Fitting an antibody Fv to CYA_0708

This site on the cyanobacterial UPF0102 protein CYA_0708 asks a binder to do two things at once: cover the nonpolar surface of a helix and its neighbouring loops, and accommodate arginines whose charges are costly to take out of water. All structures and outcomes here are computed, and none has been confirmed by experiment.

Target: MPKRTSLQNMGEAGEACVRQYLEEQGWQILAQQWRCRWGELDLVASRAGELIFVEVKTRSGQGWDQKGLLAVGIQKQQRLIRAAQAFLSQHPDLAELACRFDVALVEQRPGKEGVSYALADYLQGAFELWE

Starting Fv: VH: EVKLEESGGGLVQPGGSMKLSCAASGFAFRYAEMDWVRQSPEKGLEWVAEIFLNGRLIAIHYAESVKGRFTVSRDDSKSSVYLQMNSLRAEDTGIYYCSGLDFEYWGQGTLVTVSA VL: QVVLTQSPGIMSASPGEKVTITCSASSSVKSVYWFQQKPGTSPKLWIYSTSNLASGVPARFRGSGSGTSYSLTISRMEAEDAATYYCQQFKDNRITFGGGTKLEIK

In silico complex, binder last:
């Protein structure tokens, strides 16, 4: 069986945390870790005429600048926009939905059975497809 | 079901011009990156150009061998990509393909022959 | 621009043989794609992002590599695998193909 790194495990746990949050808020998850030539979309979800692409950042510990942690650099935004366009090109049924990019910050915390993961912050509309 | 169909190829003299078309269906065309690729016995597969949406603007990149002579354009209302070829040379002879969805789909190709 | 050199240019293999086709890049790239083409047909995406098999590609195919050295491997040659294989890269918004490897069945 292939072995995962601790960083991959933490990233997947963070995405699972955000996925659960989105489902509790009524979003249907359409894709997770969707890859193309230009990048990767962490989570893609839809709800009643809306489509979102959610970038998940997971951290361990404390001491980070919380406002800076939600920022997505311009180069990363460009890669995410190209990846989202590739996703939309393959899904004509979703191509006309209003869409946006959200950023979720997940914190790894000590828990009863090792570590736990909690949503620390969620920024709706961090950037748009054509901004 | 994704379909791509090239047309407009044929025989042309050196120095002449020709316009190729690629009609697309089965995907959300306006978001797609589209590519032109040509093939000859001497050079094999050779990428010619790409056209894609870069934010609000259409971006186009060309292979050095065709820059200044070829122009790519698109018409989203017709789900079509075009290749205007000017100042044609014998080395431009080949089968011209359009490709989309990250090279997953290819048309059947249209033959361009540049010969006196 | 990045030049891709494929080796060998032509090879033959008997049914059941292991086949390895290489693609060498003139400078480091992040990944390569592989295409299969049979006479009279369009190229088909065969392997994407170095190691992922495209839809419908038999499990006997494998892609691997990194940096400047990439390969396509067939664990057990079958007659239907006879074709020309091309590698492709896309660094710096410049797409280039290798010169192709013609694989024949013996």
């Amino acid at each position: 069986m292939p072995k995962r790194t601790s960083l991959q495990n933490m990233g997947e746990a963070g995405e699972a945390c955000v996925r659960q949050y989105l489902e509790e808020q009524g979003w249907q998850i359409l894709a997770q870790q969707w890859r193309c030539r230009w990048g990767e979309l962490d989570l893609v979800a839809s709800r009643a005429g809306e489509l979102i692409f959610v970038e998940v950042k997971t951290r361990s510990g404390q001491g980070w600048d919380q406002k800076g942690l939600l920022a997505v650099g311009i180069q990363k935004q460009q890669r995410l926009i190209r990846a989202a366009q590739a996703f939309l090109s393959q899904h004509p049924d979703l191509a006309e939905l209003a869409c946006r990019f959200d950023v979720a910050l997940v914190e790894q915390r000590p828990g009863k059975e090792g570590v736990s993961y909690a949503l620390a912050d969620y920024l709706q509309g961090a950037f748009e497809l054509w901004e | 079901e994704v379909k791509l169909e090239e047309s407009g190829g044929g025989l042309v003299q050196p120095g002449g011009s020709m316009k190729l078309s690629c009609a697309a269906s089965g995907f959300a065309f306006r978001y797609a990156e589209m590519d032109w690729v040509r093939q000859s016995p001497e050079k094999g597969l050779e990428w010619v150009a790409e056209i894609f949406l870069n934010g609000r603007l259409i971006a186009i990149h060309y292979a050095e061998s065709v820059k200044g002579r070829f122009t790519v354009s698109r018409d989203d209302s017709k789900s079509s990509v075009y290749l205007q070829m000017n100042s044609l040379r014998a080395e431009d002879t080949g089968i011209y393909y359009c490709s989309g969805l990250d090279f997953e789909y290819w048309g059947q190709g249209t033959l361009v022959t540049v010969s006196a | 621009q990045v030049v891709l050199t494929q080796s060998p240019g032509i090879m033959s293999a008997s049914p059941g043989e292991k086949v390895t086709i290489t693609c060498s890049a003139s400078s480091s790239v992040k990944s390569v794609y592989w295409f299969q083409q049979k006479p009279g047909t369009s190229p088909k995406l065969w392997i994407y992002s170095t190691s992922n098999l495209a839809s419908g590609v038999p499990a006997r195919f494998r892609g691997s590599g990194s940096g400047t050295s990439y390969s396509l491997t067939i664990s057990r040659m079958e007659a239907e695998d006879a074709a020309t294989y091309y590698c492709q890269q896309f660094k710096d918004n410049r797409i280039t193909f290798g010169g192709g490897t013609k694989l024949e069945i013996k």

H: and L: mark the binder's heavy and light chains, numbered sequentially rather than by an antibody scheme; unprefixed residues are the target's. Initially, H:Tyr31 lies across the helix at Gln85, Leu88 and Ser89, while H:Asp102, H:Phe103 and light-chain aromatics surround Arg37. Each step mutates the parent, the best design so far.

Step 1. With H:phenylalanine 27 to leucine and H:tyrosine 31 to leucine, predicted affinity falls below the parent's. In CDR-H1, position H:27 only grazes the target either way. H:Leu31 keeps much of the tyrosine's footprint but loses Gln85 and Leu129, so poorer coverage is a plausible cause.

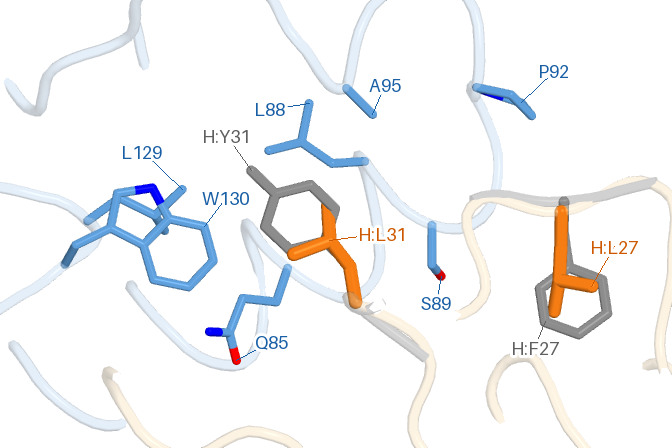
Leucines at H:27 and H:31 near Gln85, Leu88 and Pro92, with old side chains gray, new ones orange and target residues blue. Only one of the repeated predictions is pictured each time, with dashes for its possible hydrogen bonds; some don't hold up in repeat predictions, and the text doesn't count them.

Step 2. Computed scoring of H:asparagine 54 to aspartate with H:glutamate 104 to glutamine places the pair above the parent. Neither original residue has a steady contact. Now H:Asp54 in CDR-H2 takes over the Arg82 salt bridge from H:Glu33, H:Asp35 and H:Glu50 pair with Arg37, and H:Gln104 in CDR-H3 brushes Gln90. Better charge matching probably helps, and both mutations are carried forward.

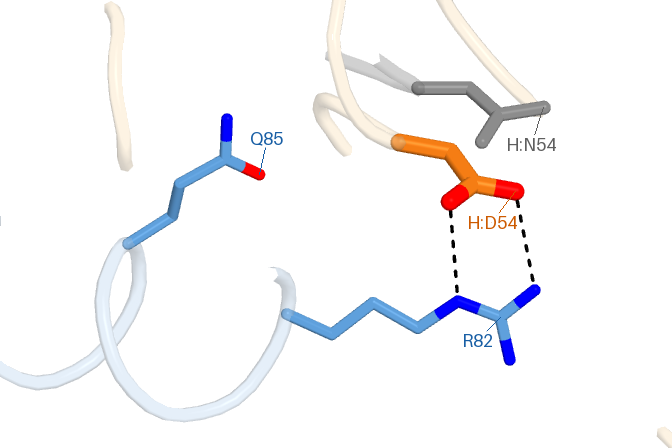
H:Asparagine 54 to aspartate, beside Arg82 and Gln85.

Step 3. Consider H:phenylalanine 27 to tyrosine with H:aspartate 102 to alanine. The pair badly hurts predicted binding, and no reliable pose emerges. In the parent, H:Asp102 holds both the charge and the backbone of Arg37; losing that carboxylate seems a likelier cause than altering the peripheral H:27.

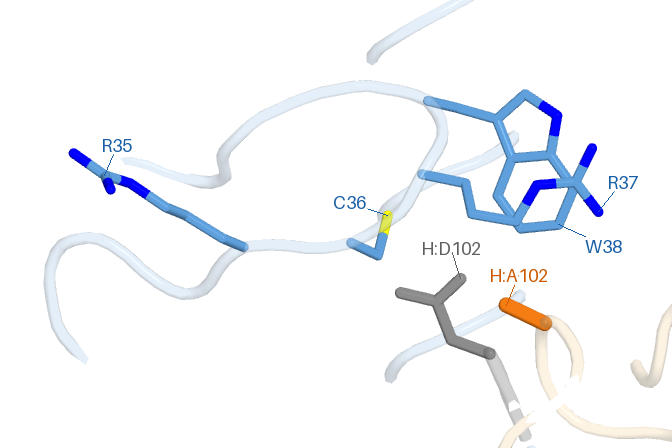
H:Aspartate 102 to alanine, beside Cys36 and Arg37.

Step 4. Our calculations indicate that H:arginine 30 to tyrosine with H:arginine 56 to lysine disfavors complex formation. H:Tyr30 gives up the salt bridge to Glu96 and finds no lasting partner, whereas H:Lys56 still rests on Trp130 and also reaches Glu131. The missing charge pair is the natural suspect.

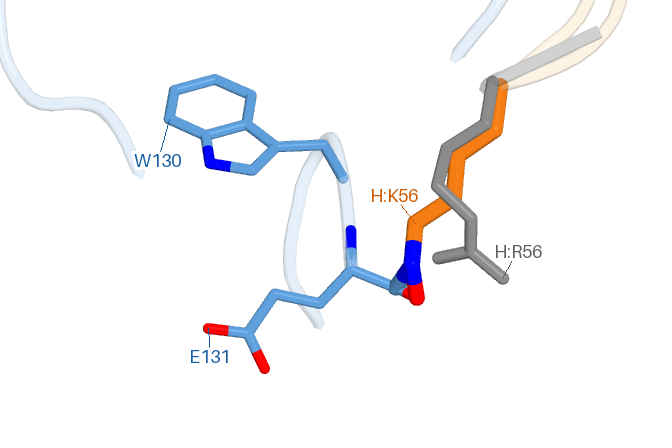
H:Arginine 56 to lysine, beside Trp130 and Glu131.

Step 5. In this model, H:leucine 53 to methionine with H:arginine 56 to lysine appears to leave binding no better or worse. These conservative CDR-H2 replacements keep their respective contacts with Gln85 and Trp130. The tolerated lysine points further toward H:Tyr30 as the trouble in step 4. The parent stays.

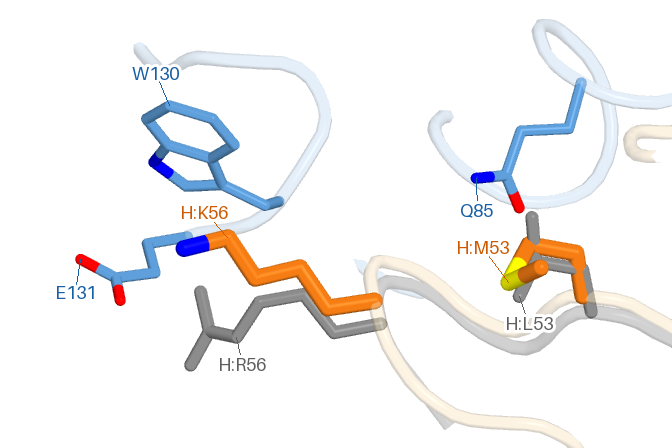
H:Leucine 53 to methionine and H:arginine 56 to lysine, near Gln85 and Trp130.

Step 6. With H:glycine 26 to phenylalanine and H:phenylalanine 27 to valine, predicted affinity is roughly retained. H:Phe26 finds no steady partner. H:Val27 and H:Ala28 settle against Pro92, but the backbone hydrogen bond from H:Ala28 to Ser89 goes. This looks like an even trade, and neither mutation is kept.

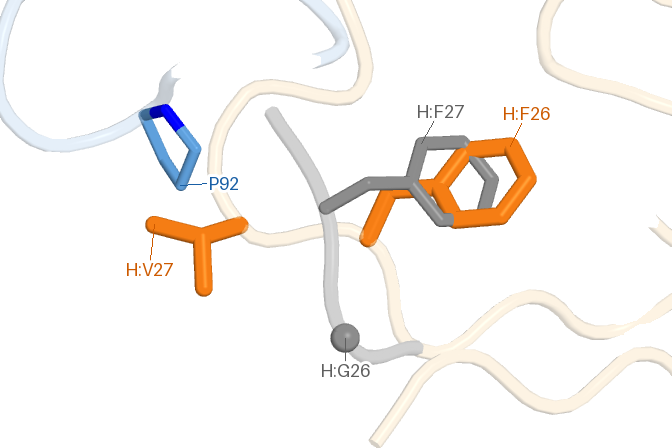
H:Glycine 26 to phenylalanine and H:phenylalanine 27 to valine near Pro92, with the parent overlaid on the new pose.

Step 7. Computed scoring of H:glutamate 33 to proline with H:leucine 101 to proline places the pair far above the parent. H:Pro33 surrenders a salt bridge to Arg37, keeps Trp38 and adds Ala86. H:Pro101 leaves Ser89 but stays against Gln90, which now hydrogen-bonds to H:Gln104. Arg37 has other acidic partners, so a compact nonpolar ring may suit H:33 better, and the prolines may stiffen their loops. Both are carried forward, their separate shares unknown.

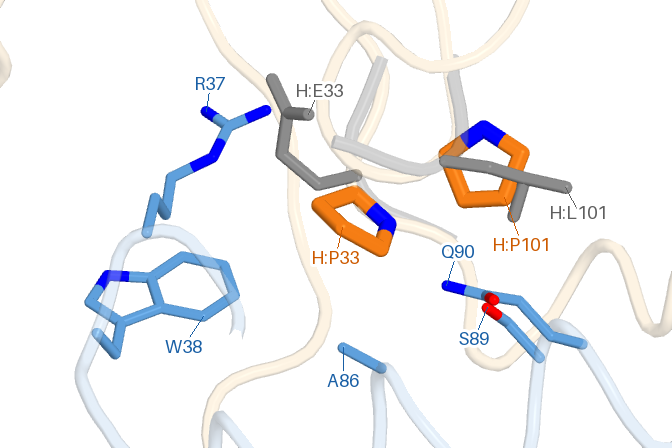
New prolines at H:33 and H:101, near Trp38, Ala86 and Gln90.

Step 8. Consider H:alanine 32 to glycine with H:glycine 55 to aspartate. Predicted binding suffers greatly, with no dependable pose. In the parent, H:Ala32 skims Ser89 and the H:Gly55 backbone hydrogen-bonds to Gln85. Adding a side chain may distort CDR-H2, while removing one may loosen CDR-H1.

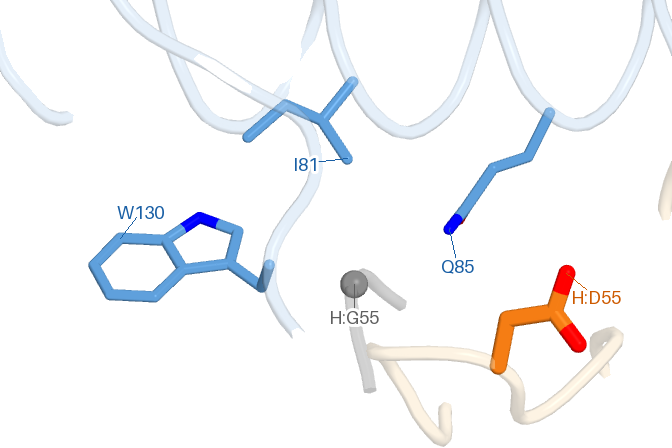
H:Glycine 55 to aspartate, overlaid on the parent's pose near Ile81, Gln85 and Trp130.

Step 9. Our calculations indicate that H:tyrosine 31 to leucine with H:glycine 55 to serine strongly disfavors the complex. Leucine loses Gln85 and the tyrosine's hydrogen bond to the Ala95 backbone. H:Ser55 meets Trp130 instead of bonding to Gln85, and H:Leu53 leaves Gln85 too. The grip on that part of the helix apparently loosens from both loops.

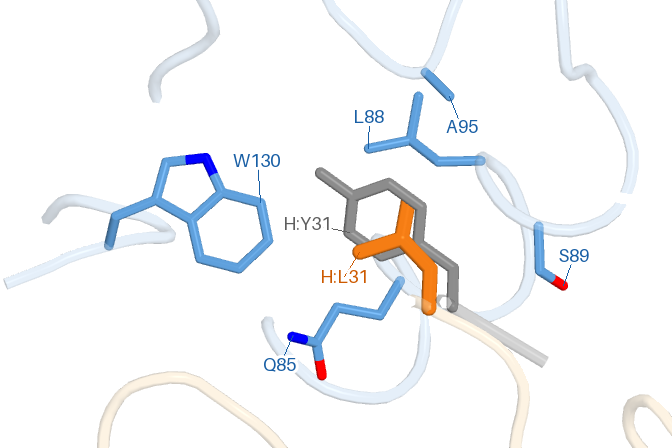
H:Tyrosine 31 to leucine, among Gln85, Leu88, Ser89 and Ala95.

Step 10. In this model, H:aspartate 54 to glutamate with H:glycine 55 to isoleucine appears to leave a much poorer binder. Glutamate keeps the charge yet loses Arg82, suggesting that placement matters as well. Isoleucine, like serine, exchanges the Gln85 hydrogen bond for contact with Trp130, and may itself displace the neighbouring acid.

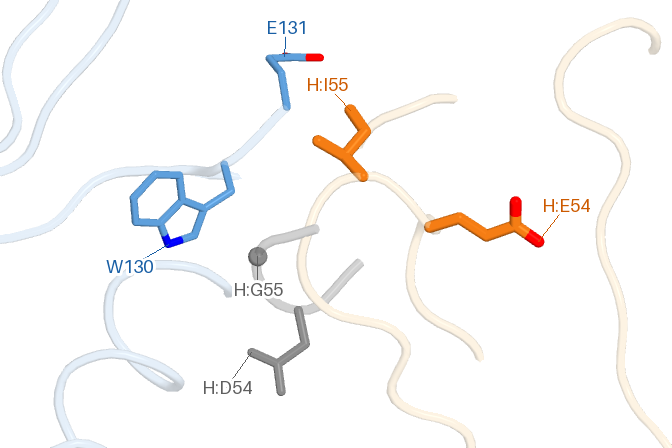
H:Aspartate 54 to glutamate and H:glycine 55 to isoleucine near Trp130 and Glu131, with the parent overlaid on the new pose.

Step 11. With H:proline 33 to alanine and H:phenylalanine 52 to aspartate, predicted affinity drops sharply. Alanine keeps Trp38 but loses Ala86. H:Asp52 pairs with Arg82, but the ring that covered Trp38 and Arg82 is gone, as are the H:Asp54 salt bridge and the H:Gly55 hydrogen bond. The new charge pair seems merely to replace an existing one.

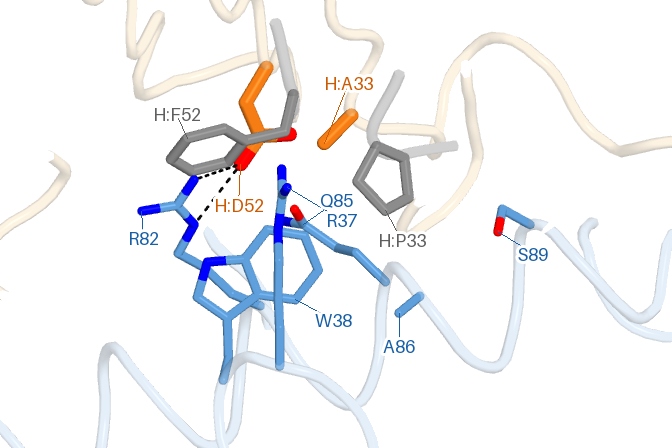
H:Proline 33 to alanine and H:phenylalanine 52 to aspartate, near Trp38, Arg82 and Ala86.

Step 12. Computed scoring of H:glutamate 50 to lysine with H:proline 101 to lysine places the pair far below the parent, without a trustworthy pose. The first reverses a charge paired with Arg37, presumably creating repulsion. The second puts a long cation where a small ring rested against Gln90.

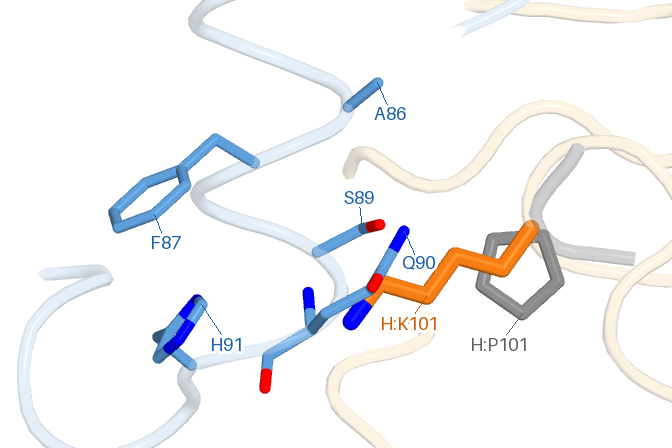
H:Proline 101 to lysine, overlaid on the parent's pose near Ala86, Ser89 and Gln90.

Step 13. Consider H:phenylalanine 52 to valine with L:lysine 30 to tyrosine. Together they hurt predicted binding. Valine still touches Trp38 but no longer reaches Arg82. In CDR-L1, tyrosine removes a positive charge near Arg79 without making a steady contact, and any relief apparently fails to repay the lost ring.

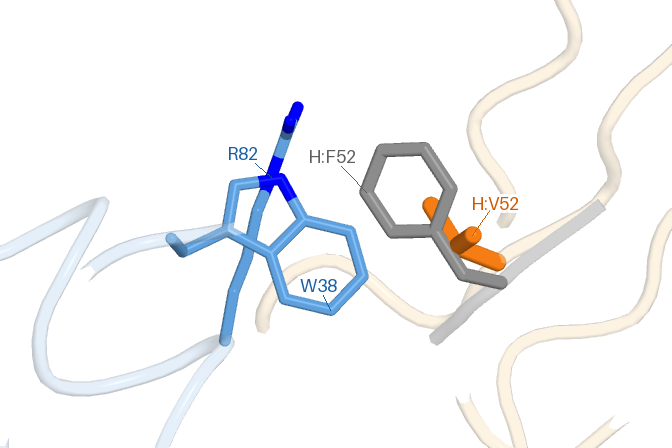
H:Phenylalanine 52 to valine, beside Trp38 and Arg82.

Step 14. Our calculations indicate that H:tyrosine 31 to leucine with H:aspartate 35 to arginine heavily disfavors the complex, leaving its geometry uncertain. Another acidic partner of Arg37 turns positive, which should repel it. However, H:Leu31 also appears in earlier losses, so the reversal cannot take all the blame.

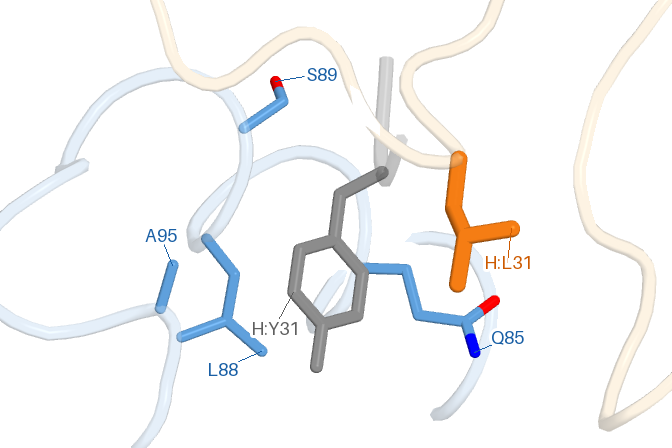
H:Tyrosine 31 to leucine, overlaid on the parent's pose near Gln85, Leu88 and Ala95.

Step 15. In this model, H:proline 33 to glutamate with H:glutamine 104 to glutamate appears to leave binding far weaker. Both restore starting residues. H:Glu33 pairs with Arg37 but abandons Trp38 and Ala86, while H:Glu104 loses the hydrogen bond to Gln90. A further salt bridge seems a poor substitute for those contacts.

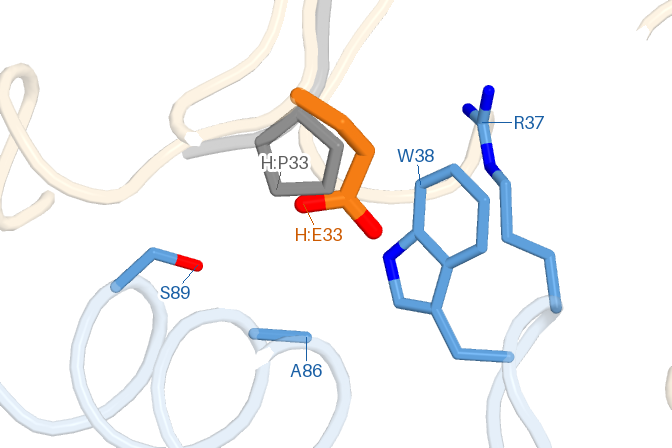
H:Proline 33 to glutamate, near Arg37, Trp38 and Ala86.

Step 16. With H:tyrosine 31 to arginine and H:aspartate 54 to tyrosine, predicted affinity is greatly diminished. There is no credible pose to inspect, but the mutations remove both the ring lying across the helix and the acid paired with Arg82. Either loss could matter.

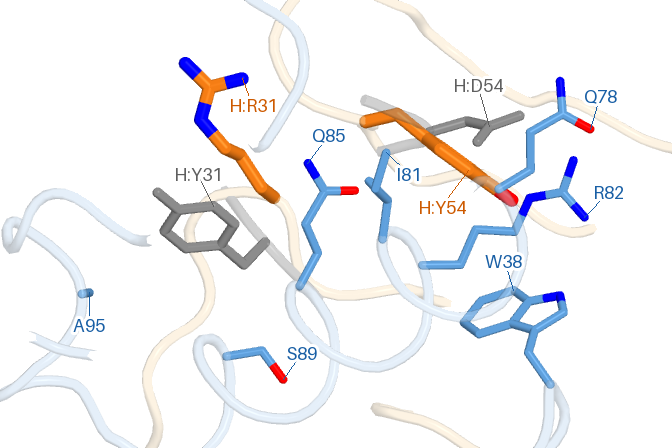
H:Tyrosine 31 to arginine and H:aspartate 54 to tyrosine, overlaid on the parent's pose near Arg82, Gln85 and Ala95.

The best design comes from step 7 and carries H:Pro33, H:Asp54, H:Pro101 and H:Gln104. It is predicted to bind far better than the starting Fv, with a confidently modelled interface.

Final Fv: VH: EVKLEESGGGLVQPGGSMKLSCAASGFAFRYAPMDWVRQSPEKGLEWVAEIFLDGRLIAIHYAESVKGRFTVSRDDSKSSVYLQMNSLRAEDTGIYYCSGPDFQYWGQGTLVTVSA VL: QVVLTQSPGIMSASPGEKVTITCSASSSVKSVYWFQQKPGTSPKLWIYSTSNLASGVPARFRGSGSGTSYSLTISRMEAEDAATYYCQQFKDNRITFGGGTKLEIK

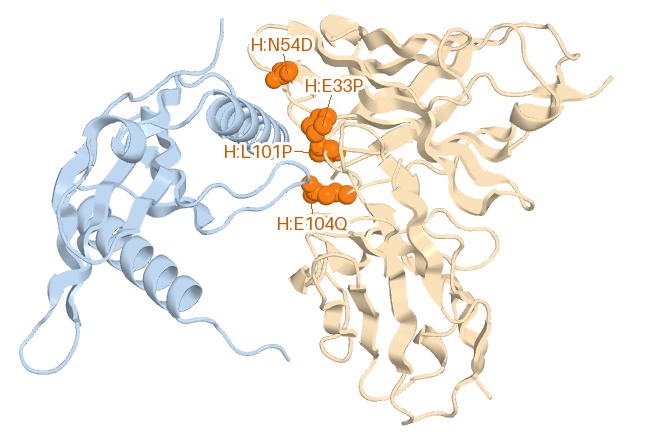
The final complex, with the target pale blue, the binder pale orange and side chains changed from the start as orange spheres.

The predictions favor a binder that gives Arg37 and Arg82 both acidic partners and aromatic cover. For Arg37, that means H:Asp35, H:Glu50 and H:Asp102 alongside H:Phe103 and L:Phe90; for Arg82, the short acid H:Asp54 alongside H:Phe52. Along the helix they favor tyrosine at H:31, glycine at H:55 for its backbone bond to Gln85, compact prolines at H:33 and H:101, and a neutral amide at H:104 facing Gln90. At the edge, H:Arg30 suits Glu96.

Because the mutations come in pairs, these individual preferences remain inferences. Positions H:26, H:27, H:53 and H:56 tolerate some change, without predicted gain. The models argue against positive charges among the acids around Arg37, side chains at H:55, smaller replacements for the rings at H:31 and H:52, and salt bridges bought at the expense of close nonpolar contact.